# Design review: a nanobody against a MIP18 family-like domain-containing protein

The target is the MIP18 family-like domain-containing protein from unclassified Aeromicrobium.

Target sequence: MAVALRDVPDPCMVAAGAPTSIVDLGLVDAVDVVDGCARVVVTLTEPGCPFTHHIIEEVTEAALAIDGVSSVEVSPRWAPLWTEARATAEGRRTLDLARARIGGPRP

Starting nanobody, with each chain numbered sequentially from its first residue: QVQLVESGGGLVQAGGSLRLSCAASGSSRRYGIEGWYRQAPGKQRELVAAIFSYGGTIYADSVKGRFTLSRDNAKNTVYLQMNSLKPEDTAVYYCNVWSLGGYWGQGTQVTVSS

Modelled complex:
């Protein structure tokens, strides 16, 4: 499950020019699979994020691709507020790259 | 491994159209997101348009209504149709495929003259 969700990028980071896995940003709070139903709880980085539906749909598609999963329920949360401390080392490096891309790309 | 082949850039007069293509090939046909970014001289790289694997799209506000992103799954190709081009659209356009570790194309120059 966690490996499959690694392919889901955070849409806000996509918009910032630095696509980053929701796993590496620490957005996945809980994952449970019971009788072929996957339940995934995700924390969103901003309240009222206009891209919420993209992350729900992408998580749903990624989870359905796993053998033994026949249905998916994704529950978004905005509390407690996301902080950078939740990111893995890889996620933090990608956040730093996003800040650098705001200042310009490097070949 | 994903290989990206970009095409369609060039010089065009304001009000004109161009169609950019990004063909992706490799060992995996599954993509988390594909899209186009652009960077003008002295400016930051910005998202132009992206398409998620489920089919949803994001467009930058500056291009909404003028640019259309589409995907041909049979050819593993993403197209950016750019209509009503303006001089401020002048930039290097980069194709991006994320789900395989963030592949970027080499970039294609689009120049819009008035």

Every structure and every effect on binding described here comes from computer prediction, not from a laboratory test.

1. The first variant carries F52H, in CDR2. Its interface with the target is predicted to be far worse than the baseline's, so F52 stays. In the baseline, F52 lies against the target's P11, H54 and E58. The model finds no dependable placement for the variant, so H52 has no new contacts to read. A likely reason is that histidine is smaller and more polar than phenylalanine, and offers less greasy surface to a residue like P11.

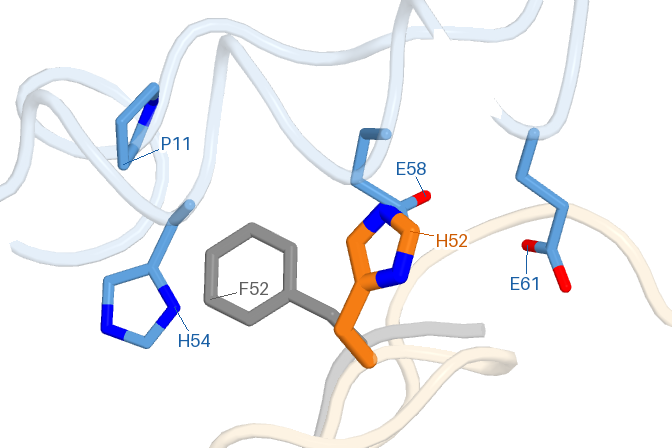
F52H laid onto the earlier design's pose, with the old side chain in gray, the new one in orange and target residues P11, H54, E58 and E61 in blue. Each close-up shows one of several predicted models, with close polar atoms joined by dashes; the discussion ignores those that don't recur across predictions.

2. The second variant carries G102S, in CDR3. Predicted binding improves over the baseline, and S102 is carried forward. G102 has no lasting contact with the target, and S102 only grazes P19. Elsewhere, the binder's L47 now also rests against V14, and the backbone of L100 hydrogen-bonds to D7. These changes are modest and some are distant from the substitution, so the contacts only partly explain the gain.

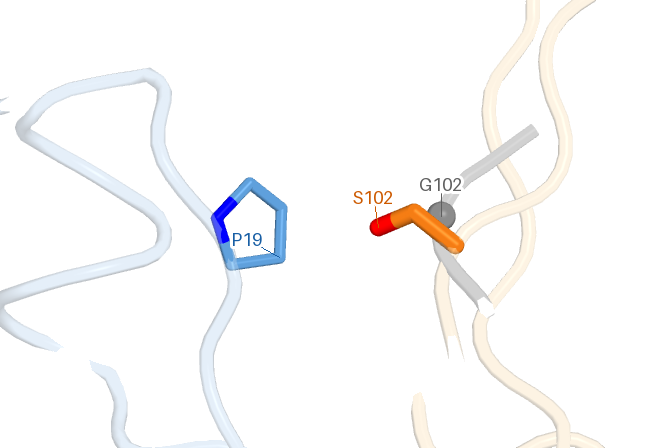
G102S beside target residue P19.

3. This variant combines F52Y in CDR2 with W98P in CDR3. The modeled complex suggests that the pair greatly loosens binding relative to the baseline, and neither substitution is kept. Before the change, F52 covers P11, H54 and E58, while W98 lies against D7, P9, P19, T20 and S21 and its side chain hydrogen-bonds to the backbone of R6. Neither new residue is placed with any confidence. Proline lacks tryptophan's broad aromatic surface and cannot make a side-chain hydrogen bond, which probably hurts, but the pair does not show how much F52Y contributes.

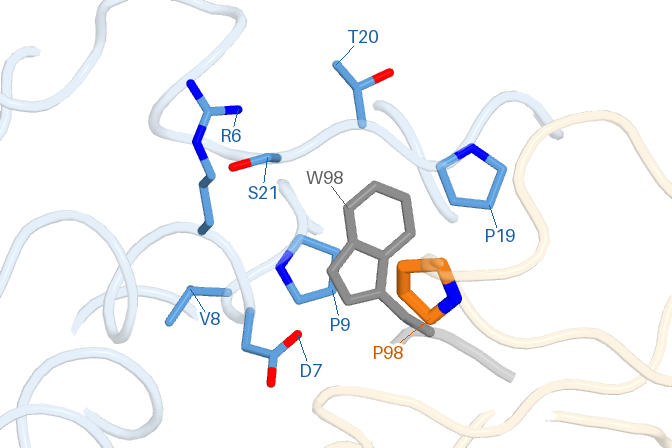
W98P laid onto the earlier design's pose, with target residues R6, D7, V8, P9, P19, T20 and S21.

4. Here the substitution is T57I, at the edge of CDR2. Relative to the baseline, it is predicted to leave the association with the target about the same, and T57 is retained. Threonine and isoleucine both make only slight contact with the target's H54. Farther away, the binder's Q44 loses a side-chain hydrogen bond to the backbone of A100, and R45 no longer sits close to the like-charged R101. The simplest inference is that position 57 is too peripheral for its greasiness to matter much.

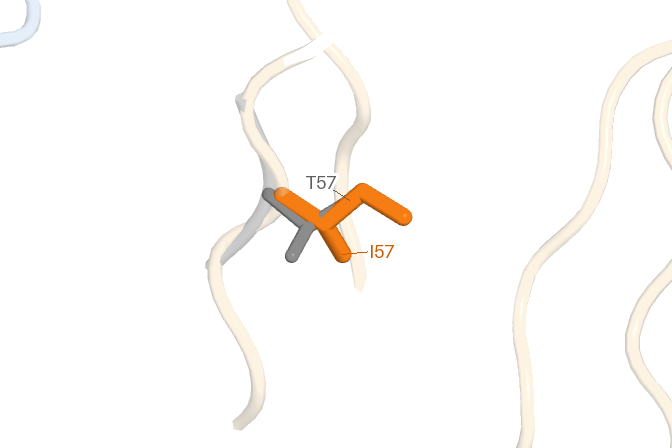
T57I in close-up, with no target residue near enough to be drawn.

5. This variant pairs F52H in CDR2 with S99T in CDR3. Predicted affinity turns out far lower than the baseline's, and both positions revert. F52 again starts against P11, H54 and E58, while S99 only skims D7. The model gives no reliable position for either replacement. F52H is also predicted to be far worse when made alone, in the starting design, so the loss of aromatic surface at 52 may well be enough to explain this result. The effect of S99T remains unknown.

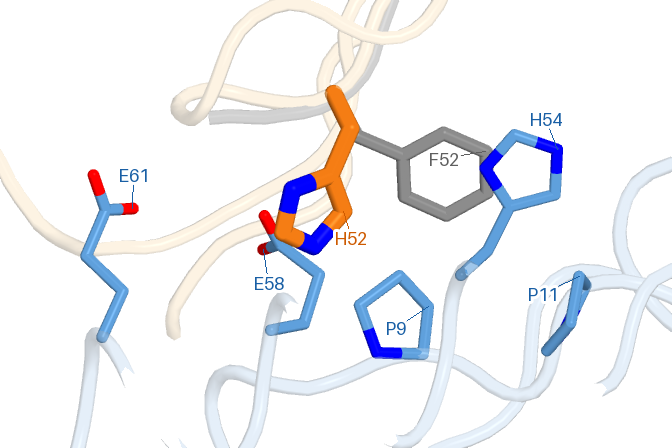
F52H laid onto the earlier design's pose, with target residues P9, P11, H54, E58 and E61.

6. The substitution is G56K, in CDR2. The variant's interface is predicted to be far worse than the baseline's, so G56 stays. G56 makes only light contact with the target's H54, and K56 cannot be placed confidently. A positive charge might seem welcome on a surface that includes E57, E58 and E61. The likelier problem is size, since lysine puts a long side chain where glycine has none.

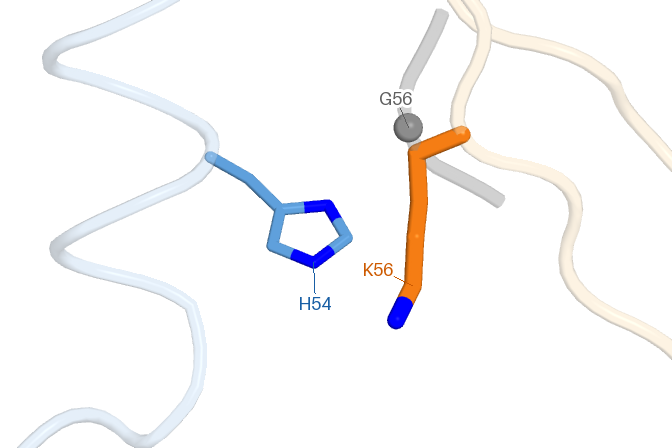
G56K beside target residue H54.

7. Here Y54F removes a single hydroxyl group from a CDR2 side chain. Predicted binding deteriorates sharply versus the baseline, and Y54 is kept. Y54 lies over H54, E57 and E58, hydrogen-bonds to H54 through its side chain, and makes backbone hydrogen bonds to E58 and E61. F54 still covers those three residues and also reaches H53, but it loses the bonds to H54 and E61. S53 gains a side-chain bond to E58, while Q44 loses its bond to the backbone of A100. The inference is that aromatic surface alone is not enough here, and that the polar hydroxyl matters too.

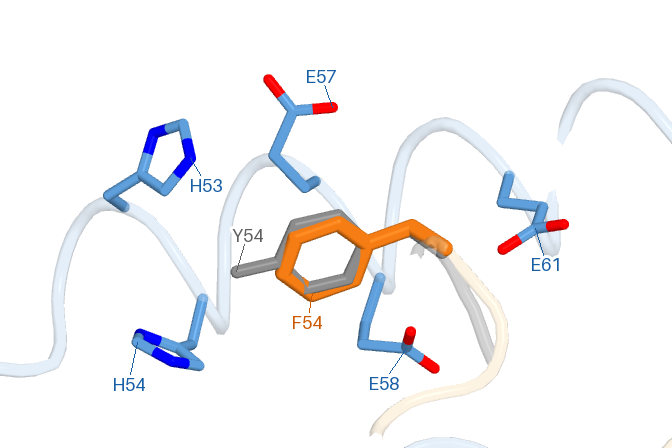
Y54F among target residues H53, H54, E57, E58 and E61.

8. This variant combines I33S in CDR1 with S53D in CDR2. The modeled complex suggests that the pair tightens binding relative to the baseline, and both substitutions are carried forward. I33 rests against P9 and V14, whereas S33 only grazes them. At 53, the backbone bond to E58 survives, but the side-chain bond to E61 is lost and aspartate's negative charge sits near E58. Meanwhile F52 now reaches P9 and V14, L47 leaves V14, and Y54 loses its backbone bond to E61. The smaller serine may make room for F52, though the pair does not show which substitution helps.

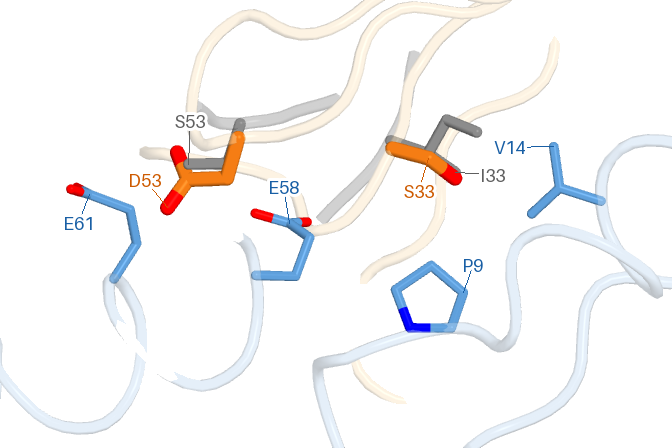
I33S and S53D, with target residues P9, V14, E58 and E61.

9. This variant joins G32N in CDR1 with I58L in CDR2. Relative to the baseline, the pair is predicted to weaken the association with the target severely, and neither is kept. G32 lightly touches D7, P9 and E58. N32 lies against D7 and its side chain hydrogen-bonds to D7's backbone. L58 keeps I58's contacts with F51 and H54. However, F52 leaves P9, Y54 loses its backbone bond to E58, and D53 is no longer close to E58. Perhaps the added bulk at 32 disturbs its neighbors, but the two substitutions are not separated.

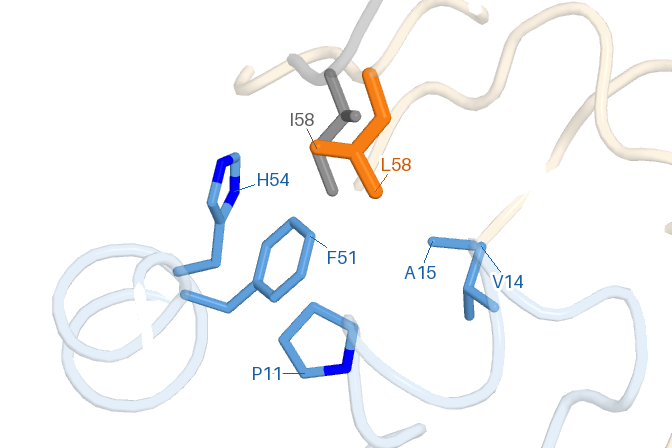
I58L, with target residues P11, V14, A15, F51 and H54.

10. Both substitutions, W98K and S102M, are in CDR3. Predicted affinity is far lower than the baseline's, so W98 and S102 remain. W98 covers D7, P9, P19, T20 and S21, and its side chain hydrogen-bonds to the backbone of D7. S102 makes slight contact with P19. Neither replacement settles into a credible position. Lysine cannot supply tryptophan's aromatic surface against the two prolines, which is a plausible cause, though S102M may also contribute.

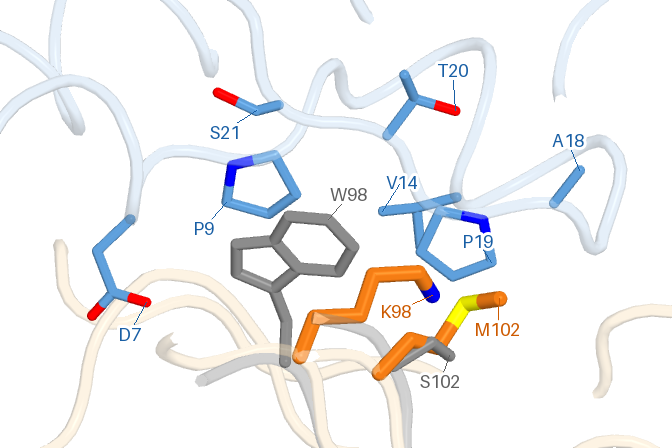
W98K and S102M laid onto the earlier design's pose, with target residues D7, P9, V14, A18, P19, T20 and S21.

11. This variant pairs R30W in CDR1 with Y54V in CDR2. Its interface is predicted to be far worse than the baseline's, and both changes are dropped. R30 has no stable contact with the target. Y54 hydrogen-bonds to H54, lies over H54, E57 and E58, and makes a backbone bond to E58. The model places neither new side chain with confidence. Valine has neither the ring nor the hydroxyl of tyrosine, which fits the loss, but R30W is not tested separately.

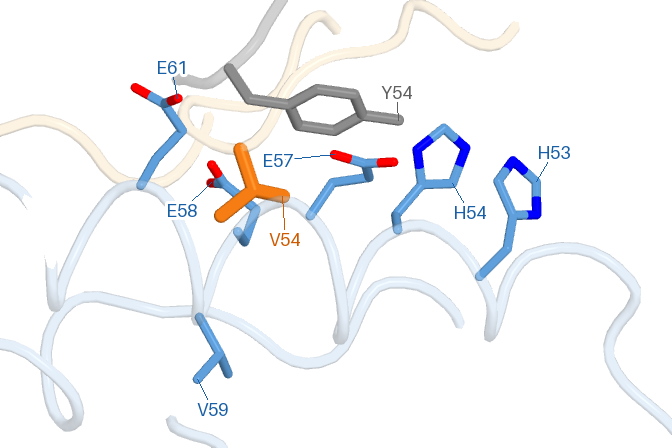
Y54V laid onto the earlier design's pose, with target residues H53, H54, E57, E58, V59 and E61.

12. The substitution is F52W, which replaces one aromatic CDR2 residue with a larger one. Predicted binding deteriorates markedly versus the baseline, and F52 stays. F52 now contacts P9, P11, V14, H54 and E58. W52 keeps all of these except P9, while W98 gains a side-chain bond to the backbone of R6. The lost contact looks small beside the size of the predicted drop. One inference is that tryptophan is simply too big for a space that suits phenylalanine.

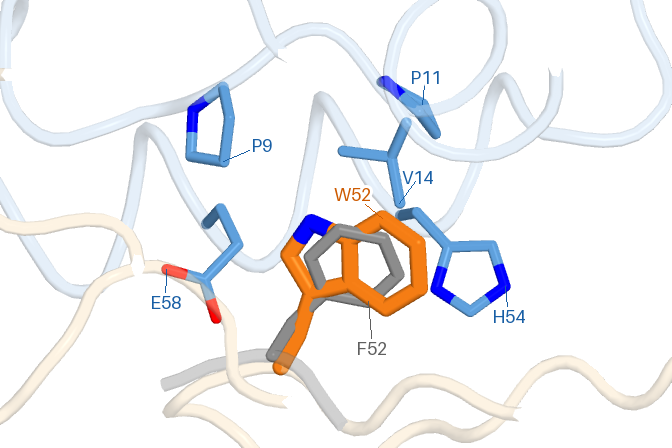
F52W among target residues P9, P11, V14, H54 and E58.

13. This variant combines Y54N in CDR2 with L100I in CDR3. The modeled complex suggests that the pair greatly loosens binding relative to the baseline, and neither is kept. N54 hydrogen-bonds to H54 and E57 and keeps the backbone bond to E58, but it lies only against E58. I100 preserves L100's contacts with R6 and D7, including the backbone bond to D7. F52 also loses E58, and I58 loses H54. Asparagine's polarity probably cannot replace tyrosine's aromatic surface, although L100I is not cleared of blame.

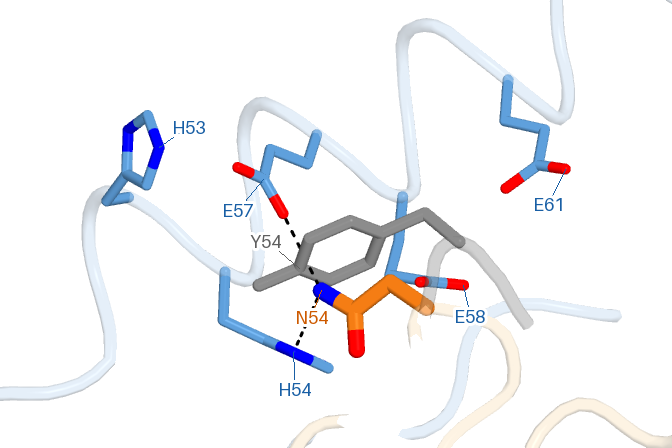
Y54N among target residues H53, H54, E57, E58 and E61.

14. Here L100M replaces one greasy CDR3 side chain with another. Relative to the baseline, it is predicted to leave the association with the target about the same, and L100 is retained. L100 rests against R6 and D7 and makes a backbone hydrogen bond to D7. M100 keeps all of this and adds V3, while W98 gains a side-chain bond to the backbone of R6. The two residues are similar in size and greasiness, which probably explains the small effect.

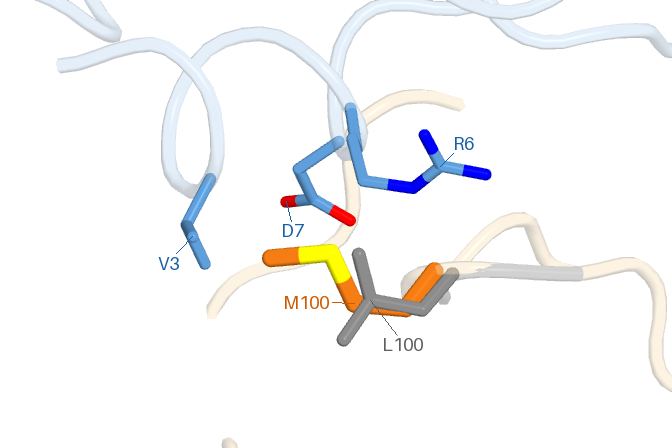
L100M beside target residues V3, R6 and D7.

15. Both substitutions, D53E and G56Y, are in CDR2. Predicted affinity turns out lower than the baseline's, and neither is carried forward. E53 loses the backbone bond to E58 but keeps a negative charge near it. Y56 lies against F51 and H54, where G56 only grazes H54. In return, I58 loses both F51 and H54, and F52 loses E58, while W98 gains a bond to the backbone of R6. The bulky tyrosine may displace I58 rather than add to it, but the pair leaves the cause open.

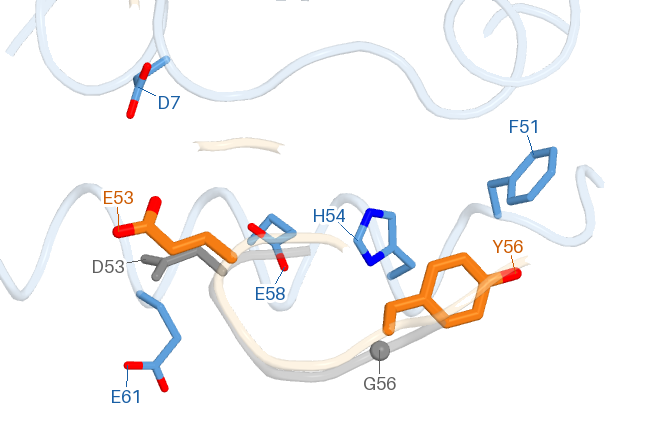
D53E and G56Y, with target residues D7, F51, H54, E58 and E61.

16. This variant combines Y31P in CDR1 with D53S in CDR2. Its interface is predicted to be better than the baseline's, and both substitutions are carried forward, which returns position 53 to its starting residue. S53 keeps the backbone bond to E58, regains a side-chain bond to E61, and removes the negative charge near E58. Neither Y31 nor P31 has a lasting contact with the target. Relief of charge repulsion is a reasonable inference, while any contribution from Y31P cannot be read from the contacts.

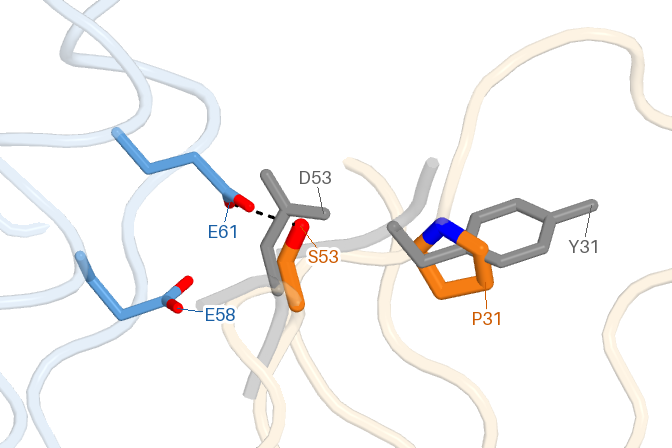
Y31P and D53S, with target residues E58 and E61.

17. This variant pairs G32P in CDR1 with F52V in CDR2. Predicted binding deteriorates sharply versus the baseline, and both are rejected. P32 lies against D7 and P9, but V52 only skims P11, V14 and H54. R29 gains a salt bridge with E61, and the side chains of S53 and Y54 form new bonds to E58 and E61 respectively. Against that, S53 loses its earlier bonds to E58 and E61, and Y37 loses its bond to the backbone of V14. Valine is probably too small to replace phenylalanine, though G32P may share the blame.

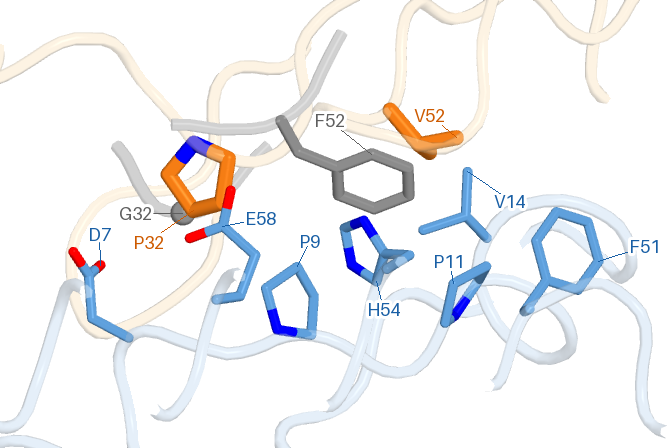
G32P and F52V, with target residues D7, P9, P11, V14, F51, H54 and E58.

The best design overall is therefore the variant from paragraph 16. It differs from the starting nanobody by Y31P, I33S and G102S, and is predicted to bind far better.

Final sequence: QVQLVESGGGLVQAGGSLRLSCAASGSSRRPGSEGWYRQAPGKQRELVAAIFSYGGTIYADSVKGRFTLSRDNAKNTVYLQMNSLKPEDTAVYYCNVWSLGSYWGQGTQVTVSS

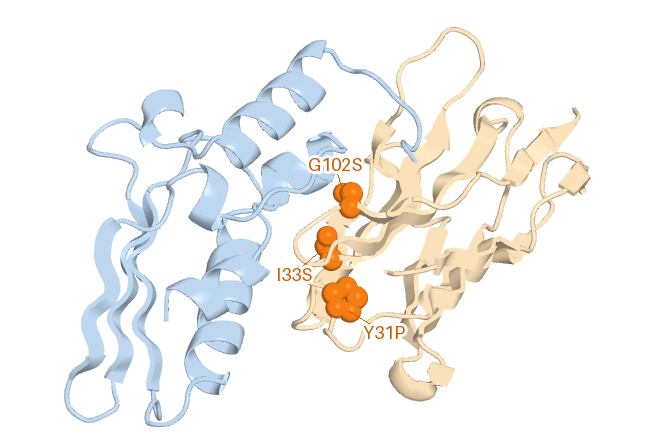
The whole final complex, with the target in pale blue, the binder in pale orange, and the side chains that differ from the start as orange spheres.

What this target wants, as far as the predictions show, is a well-fitted aromatic core with small, uncharged residues around it. Position 52 favors phenylalanine against P9, P11, V14, H54 and E58: histidine and tryptophan fail alone, and tyrosine and valine fail in pairs. Position 54 favors tyrosine, which supplies both a ring and a hydroxyl beside H54, E57 and E58. Position 98 appears to need tryptophan against D7, V8, P9, P19, T20 and S21, though its replacements are tested only in pairs.

Serine suits position 53, where it bonds to E58 and E61. Aspartate appears in one improved pair, so it is not excluded, but extra negative charge near these acids looks unwise. Glycine is the safer choice at 56, and probably at 32. Serine is favored at 102, and serine at 33 belongs to an improved pair. Position 100 accepts leucine or methionine, and position 57 tolerates change. The framework contacts from Y37, R45 and Y94 are untested, so the cautious course is to leave them alone.